# Tuning a nanobody against a CASTOR ACT domain protein

The target is a CASTOR ACT domain-containing protein from Methanomassiliicoccales.

Target sequence: MILHRSAPLYLHRLRPGDVLPEDRLAVIDEGDEVTVISGRAGGSGPYARITLGPFRLDLVGIMARASSALAREGIPIFVISSYRYDHILVPLERAEEAVRCLASIGLDED

Starting nanobody, numbered sequentially along the chain: EVKLVESGGGLVQPGGSLRLSCAASGFTGKIFYMGWYRQTPGKQRDLVADIFGDGNTNYGDSVKGRFTISRDNTKNTVYLQMNSLKPEDTAVYYCAAESSDSEPRLYWGQGTQVTVSS

Co-folded model of the target and the binder:
């Protein structure tokens, strides 16, 4: 299991039809609102991105453990899962605290 | 092998200027992110400024208007022009970079010390 810090991101709240940034990580289209997560400044952020993985498909419970540990420390999160990785976004100023918290439950960097 | 080499740190008087450089090598893909962070003892690394492959830049609130980030894509080098330096800018400055076709992670340089003192 590998934990890495990745380039920071911002969370944008857009309207349907607004132009999407090219350097986006994720887009969530609600129909009446679009959430975009990208490196472009603005909206909410910056967030540190803590990347877990790569995962094998048969792993169970890793995000439950991670999110529970961060919640016990009062660290707010946003989570985005891809095919191989989970990306946990935390406030940038809480980044090293979050990494230490995850290390305490066995999710170490490297 | 991925390598980030910082240079340009040093001792400077308040109000002075320094220019930091970071040369990146060994990346196999496009470097879509380069940034400068700084750290004082006992604290986490704070974002100073960063620049994305599309030219988008971000600055920490305490350095806006005084620091300028730029990059030279032909040399894979990022620069931080630091003007109007204050004692509060004293820190180790770290270069960070991320490539588009590798494991999603930042790579870090070794850091360069900046000391702002009379």

All structures and binding changes here are computed predictions, not experimental observations.

## CDR2 and the contact with target His4

The first candidate, Asn58→Met + Arg105→Tyr, is far inferior by the score to its parent, the starting nanobody. In the parent, CDR2's Asn58 rests against target Tyr10 and Ala41 and hydrogen-bonds to the Ala41 backbone, while CDR3's Arg105 lies against target His4. Methionine cannot donate that bond, but the candidate has no reliable pose to show which change matters.

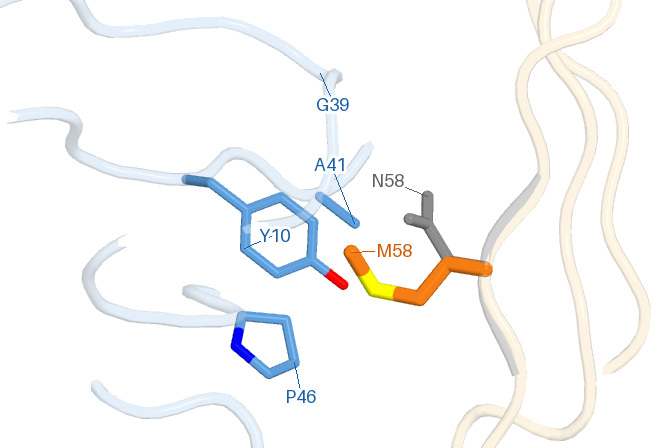
Asn58→Met is overlaid on the parent's pose, with the old side chain gray, the new one orange, and target Tyr10, Gly39, Ala41 and Pro46 blue. Only one of the repeated predictions is pictured each time, with dashes for its possible hydrogen bonds; the discussion ignores those that don't recur across predictions.

With Asn56→Ser + Arg105→Glu, predicted affinity falls. Serine may be too short to keep the hydrogen bond from CDR2's Asn56 to the target's Gly39 backbone, and glutamate reverses the charge beside target His4. Both explanations are inferences, since the new binding geometry is uncertain.

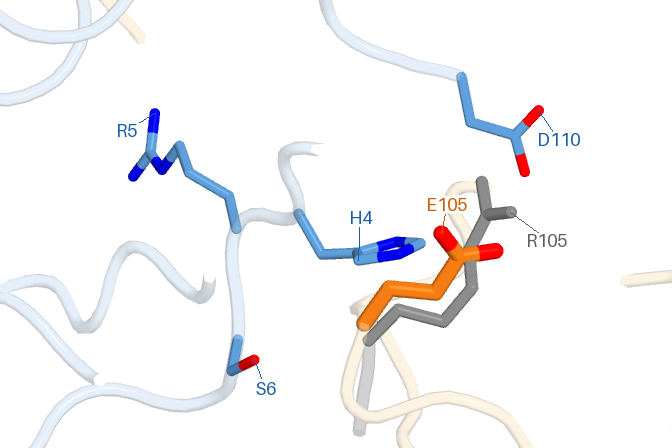
Arg105→Glu is shown with target His4, Arg5, Ser6 and Asp110.

Phe32→Leu + Asn56→Met is expected to reduce affinity. CDR1's Phe32 only grazes target Ala7, so suspicion falls more naturally on losing the amide that bonds to target Gly39. No dependable pose confirms this.

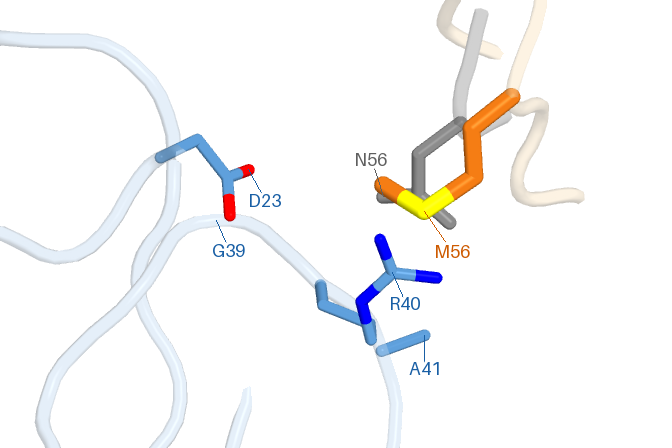
Asn56→Met appears with target Asp23, Gly39, Arg40 and Ala41.

## The loops around target residues 5 to 10

Tyr33→Ser + Leu106→Val gives weaker predicted binding. CDR1's Tyr33 covers target Ala7 and Pro8, while CDR3's Leu106 lies along Arg5, Ser6 and Ala7, pairing its backbone with that of Arg5. The smaller replacements probably cover less of this stretch, although their contacts are unresolved.

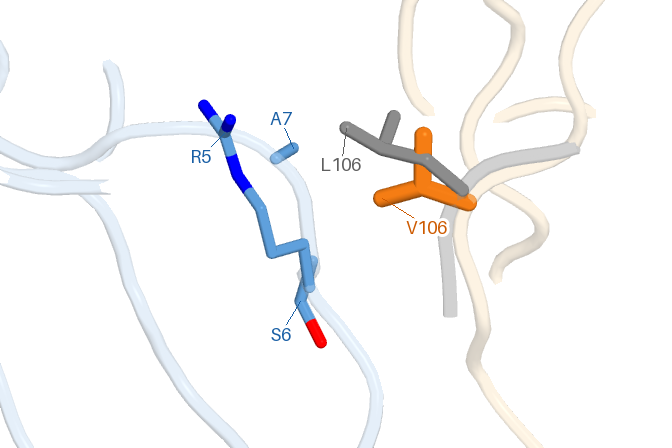
Leu106→Val is laid onto the parent's pose beside target Arg5, Ser6 and Ala7.

Glu98→His + Pro104→His, both in CDR3, is predicted to be severely damaging. Glu98 forms a salt bridge with target Arg49 and a hydrogen bond to the Ala7 backbone. Pro104 sits against target Tyr85 and bonds through its backbone to Ser6. The candidate cannot be placed confidently, but losing both a negative charge and a loop-stiffening ring is a plausible cause.

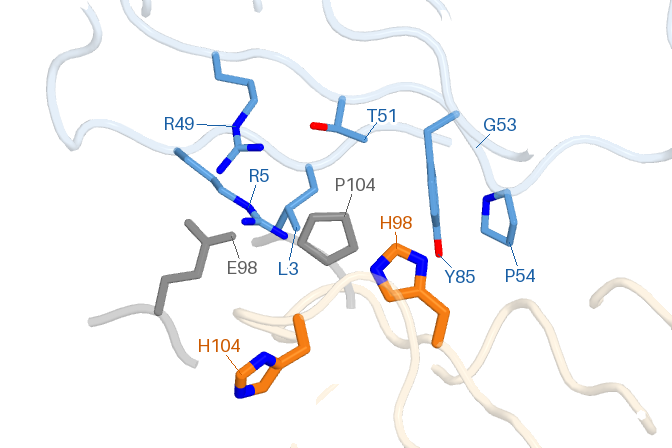
Glu98→His + Pro104→His is shown with target residues including Arg5, Arg49, Thr51 and Tyr85.

For Phe32→Met + Asn58→Pro, predicted affinity falls sharply. Proline lacks the side-chain amide that bonds to target Ala41, and it may also distort the nanobody's backbone. With no trustworthy pose, the effect of methionine near target Ala7 is unknown.

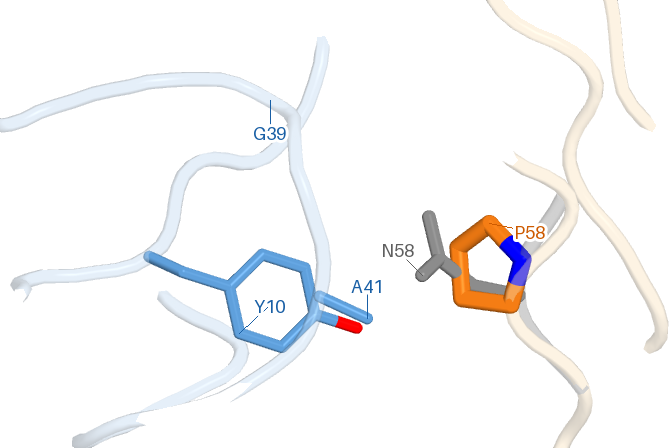
Asn58→Pro is superimposed on the parent's pose near target Tyr10, Gly39 and Ala41.

Phe32→Val + Asn58→Trp is inferior by the score. Valine shortens a side chain with little target contact, while tryptophan puts a bulky ring where a small amide meets target Tyr10 and Ala41. The ring may fit poorly, though the modelled complex is too uncertain to say.

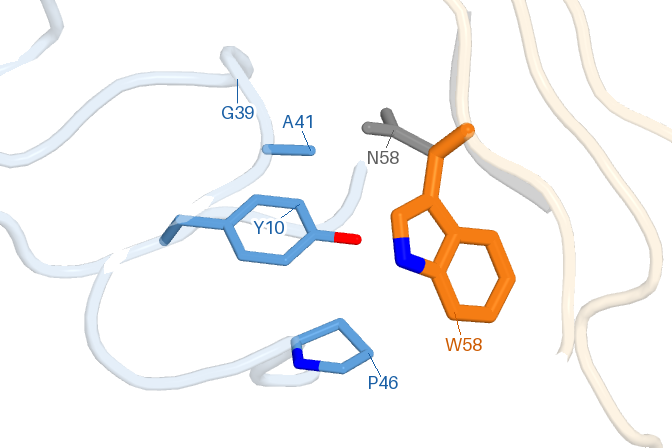
Asn58→Trp is overlaid on the parent's pose with target Tyr10, Gly39, Ala41 and Pro46.

Tyr33→Trp + Asn56→Trp is predicted to be damaging. It enlarges the ring over target Ala7 and Pro8 and removes the amide that reaches target Gly39. No clear pose emerges, but extra aromatic surface alone seems insufficient here.

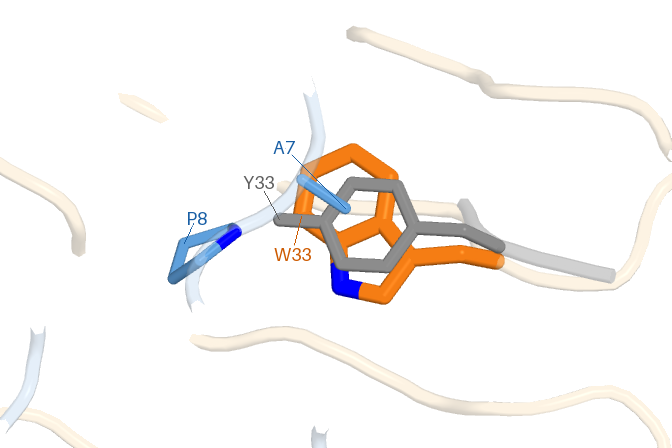
Tyr33→Trp appears beside target Ala7 and Pro8.

## The edges of CDR1 and CDR3

Thr28→Ser + Ser100→Glu is predicted to be tolerated, with essentially unchanged binding. Neither position 28 in CDR1 nor position 100 in CDR3 holds a lasting target contact before or after, which probably explains the indifference. The starting nanobody remains the parent.

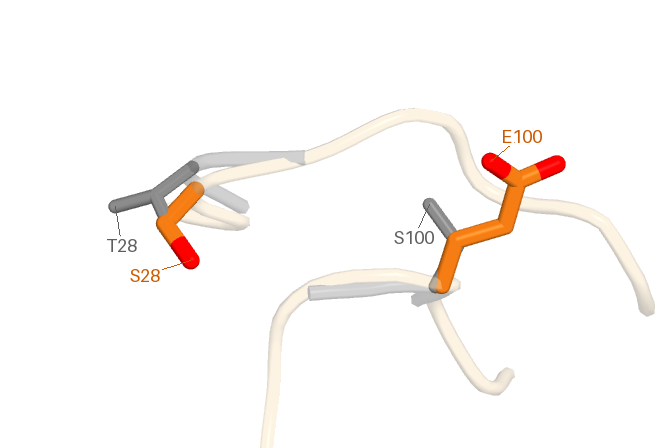
Thr28→Ser + Ser100→Glu is shown with no target residue close enough to draw.

## The surface around target Pro8 and Tyr10

Predicted binding is much weaker with Tyr33→Pro + Asn58→Tyr. Proline removes the aromatic cover from target Ala7 and Pro8 and may bend CDR1, while tyrosine replaces the amide bonded to target Ala41. Without a reliable pose or a single-change comparison, neither can take the blame alone.

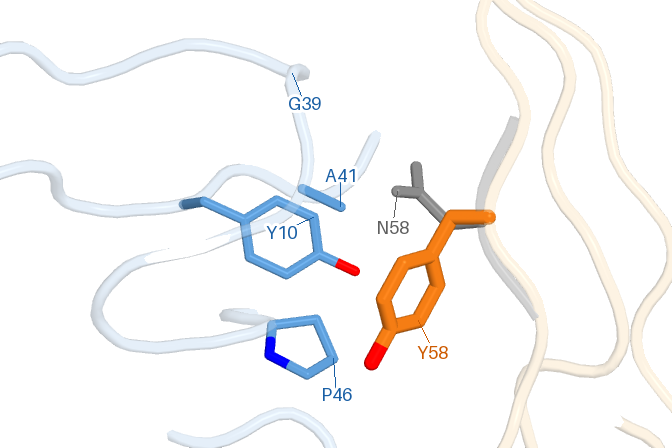
Asn58→Tyr is laid onto the parent's pose near target Tyr10, Gly39, Ala41 and Pro46.

Phe32→Tyr + Asn58→Gln is expected to reduce affinity. Tyrosine adds a hydroxyl near target Ala7, and glutamine moves the amide one carbon farther out, perhaps spoiling its bond to target Ala41. The new contacts cannot be established.

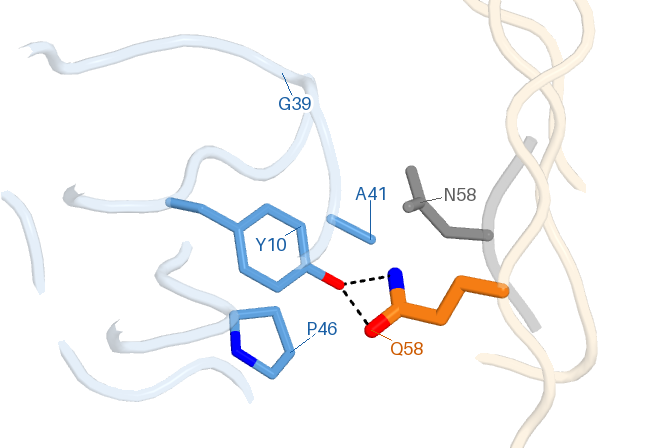
Asn58→Gln is shown with target Tyr10, Gly39, Ala41 and Pro46.

With Asp50→Phe + Arg105→Lys, predicted affinity rises sharply. CDR2's Asp50 hardly reaches target Pro8, whereas Phe50 nestles against Pro8, Tyr10 and Pro46. These largely nonpolar rings should suit a phenyl group better than a carboxylate, which is costly to remove from water. Lys105 keeps the contact with target His4 and adds a salt bridge to Asp110.

Elsewhere, nanobody Phe32 and Glu98 settle against target Ala7, while framework Gln44 loses hydrogen bonds to the target backbone at Glu93, Ala95 and Glu96. Either change could drive the gain, and both pass into the new parent.

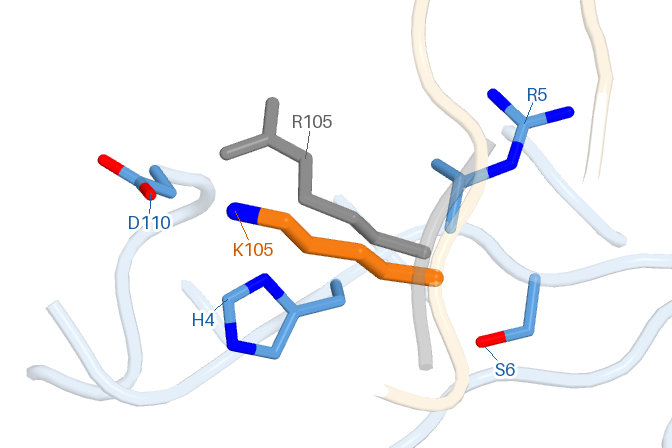
Arg105→Lys appears with target His4, Arg5, Ser6 and Asp110.

Asp54→Gly + Asn58→Tyr is superior by the score and becomes the parent. Beforehand, Asp54 only brushes target Arg40, and Asn58 only brushes Tyr10 and Pro46, so there is apparently little to lose. Gly54 now makes a backbone hydrogen bond to target Asp23, an acid that aspartate might repel. Tyr58 lies against target Pro8, Pro46 and Leu92.

The pose also shifts. Nanobody Phe32 moves from target Ala7 to Asp23 and Arg24, Tyr33 trades target Pro8 for Ser6, and Phe50 leaves target Pro46. Tyr58 also appears in the poorly ranked Tyr33→Pro candidate, which suggests that the accompanying changes matter.

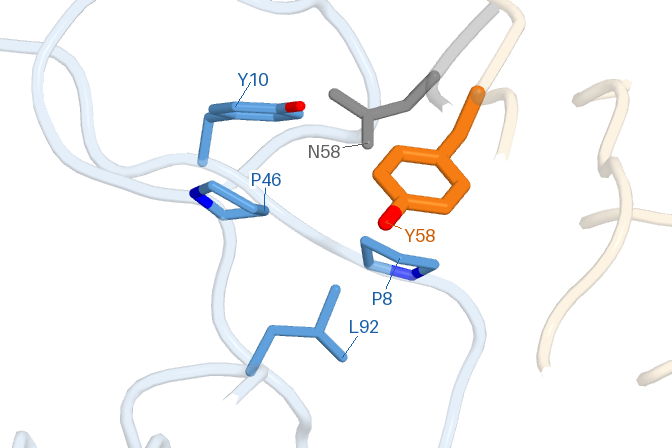
Asn58→Tyr is shown with target Pro8, Tyr10, Pro46 and Leu92.

Phe32→Ile + Tyr58→Arg is predicted to be highly damaging. In this parent, Phe32 contacts target Leu9, Asp23, Arg24 and Leu25, a spread that isoleucine may not span. Arginine brings a charge to the nonpolar patch of target Pro8, Pro46 and Leu92. Both readings rest on the parent, as the candidate's placement is uncertain.

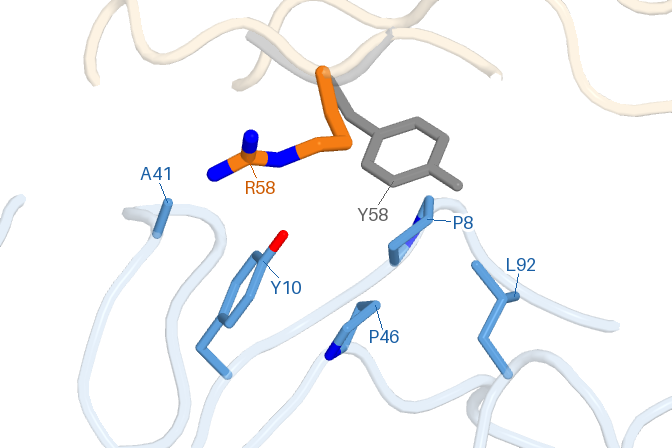
Tyr58→Arg is overlaid on the parent's pose with target Pro8, Tyr10, Ala41, Pro46 and Leu92.

## Target Asp23, Arg49 and Asp110

Gly54→Asp + Pro104→Tyr gives far weaker predicted binding. Aspartate returns a negative charge to a position that now bonds to target Asp23. Tyrosine replaces a compact, rigid residue seated against target His4 and Tyr85. Repulsion and crowding are both possible, with no firm pose to decide between them.

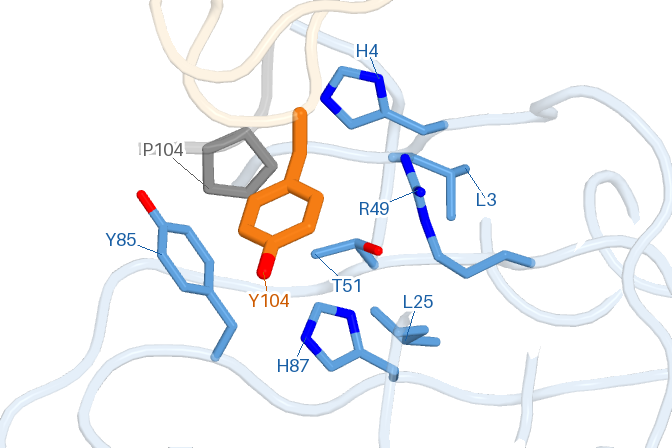
Pro104→Tyr appears among target residues including His4, Thr51, Tyr85 and His87.

Tyr58→Ser + Glu98→Asp is expected to reduce affinity greatly. Serine gives up the ring lying on target Pro8, Pro46 and Leu92. Aspartate keeps the charge but may fall short of target Arg49, although the new geometry is unresolved.

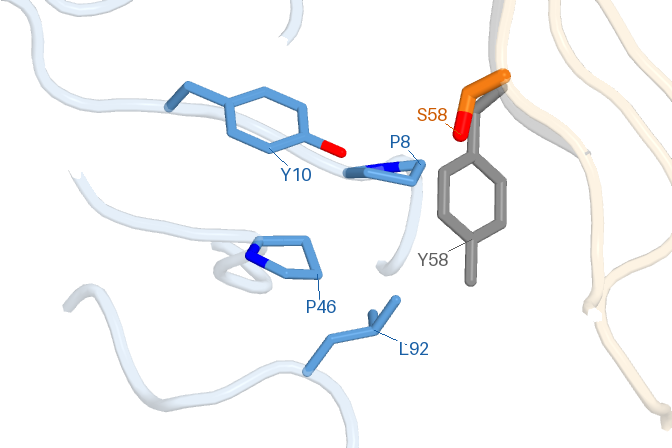
Tyr58→Ser is shown beside target Pro8, Tyr10, Pro46 and Leu92.

Ser100→Trp + Asp101→Arg is expected to enhance affinity, and both changes are carried forward. Neither original residue has a stable target contact. Trp100 reaches target Asp23, Arg24 and Leu25, a surface that glutamate at this position does not engage in the starting background. The broad indole ring is a plausible source of the gain. Arg101 still makes no lasting contact, but an effect of its charge cannot be excluded.

The pose shifts again, and nanobody Lys30 gains a salt bridge with target Asp23. Phe32 returns from target Asp23 and Arg24 to Ala7, and Tyr33 from target Ser6 to Pro8.

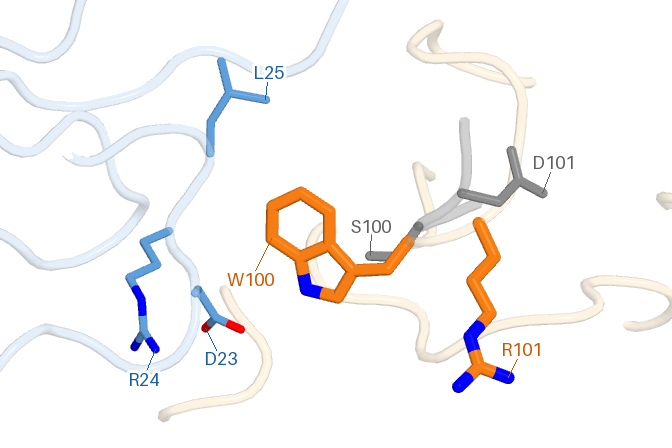
Ser100→Trp + Asp101→Arg appears with target Asp23, Arg24 and Leu25.

Phe50→Asp + Lys105→Glu is far inferior by the score. Aspartate removes the ring that meets target Pro8, Tyr10 and Pro46, and glutamate puts a like charge in place of target Asp110's salt-bridge partner. No reliable pose results, and because the two positions again change together, their contributions stay entangled.

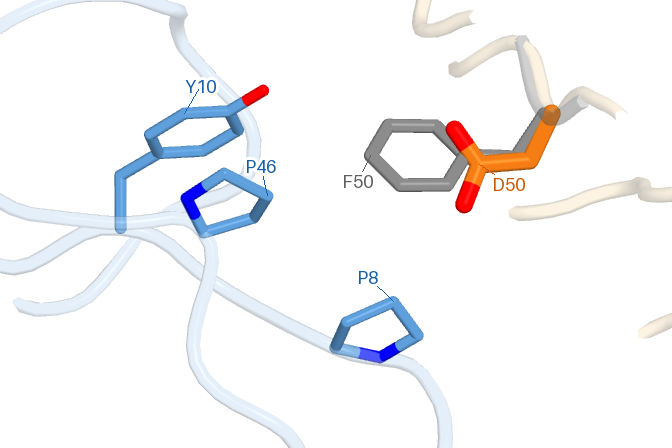
Phe50→Asp is laid onto the parent's pose beside target Pro8, Tyr10 and Pro46.

## The whole interface

The best design carries Asp50→Phe + Asp54→Gly + Asn58→Tyr + Ser100→Trp + Asp101→Arg + Arg105→Lys. Its predicted binding is far stronger than the starting nanobody's, and its interface is modelled with confidence.

Final sequence: EVKLVESGGGLVQPGGSLRLSCAASGFTGKIFYMGWYRQTPGKQRDLVAFIFGGGNTYYGDSVKGRFTISRDNTKNTVYLQMNSLKPEDTAVYYCAAESWRSEPKLYWGQGTQVTVSS

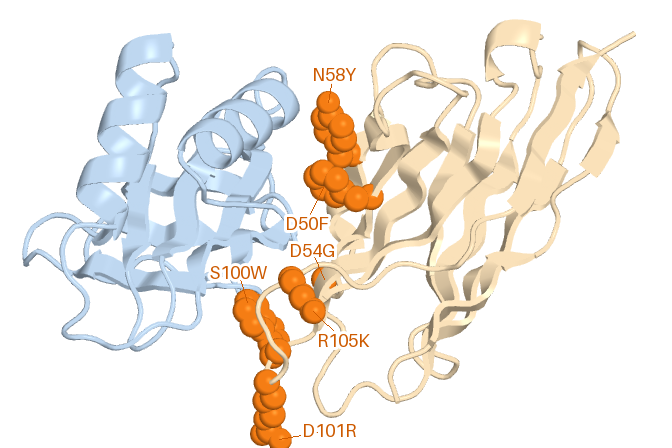
The final complex shows the target in pale blue and the nanobody in pale orange, with side chains that differ from the start as orange spheres.

The predictions favor aromatic side chains at particular sites: Phe50 and Tyr58 across target Pro8, Tyr10, Pro46 and Leu92, Phe32 and Tyr33 over target Ala7 and Pro8, and Trp100 against target residues 23 to 25. They also favor complementary charges, with Glu98 facing target Arg49, Lys105 facing Asp110, and Lys30 facing Glu22 and Asp23. The preferred design has glycine at 54 and keeps the hydrogen bonds from Asn56 to target Gly39, from the Pro104 backbone to target Ser6 and Thr51, and from the Leu106 backbone to target Arg5.

The predictions disfavor candidates with acids at nanobody positions 50, 54 or 105, proline at 33 or 58, arginine or serine in place of Tyr58, or replacements for Tyr33, Asn56, Glu98 or Pro104. Since every change comes in a pair, these preferences are firmer for the combinations than for any single residue.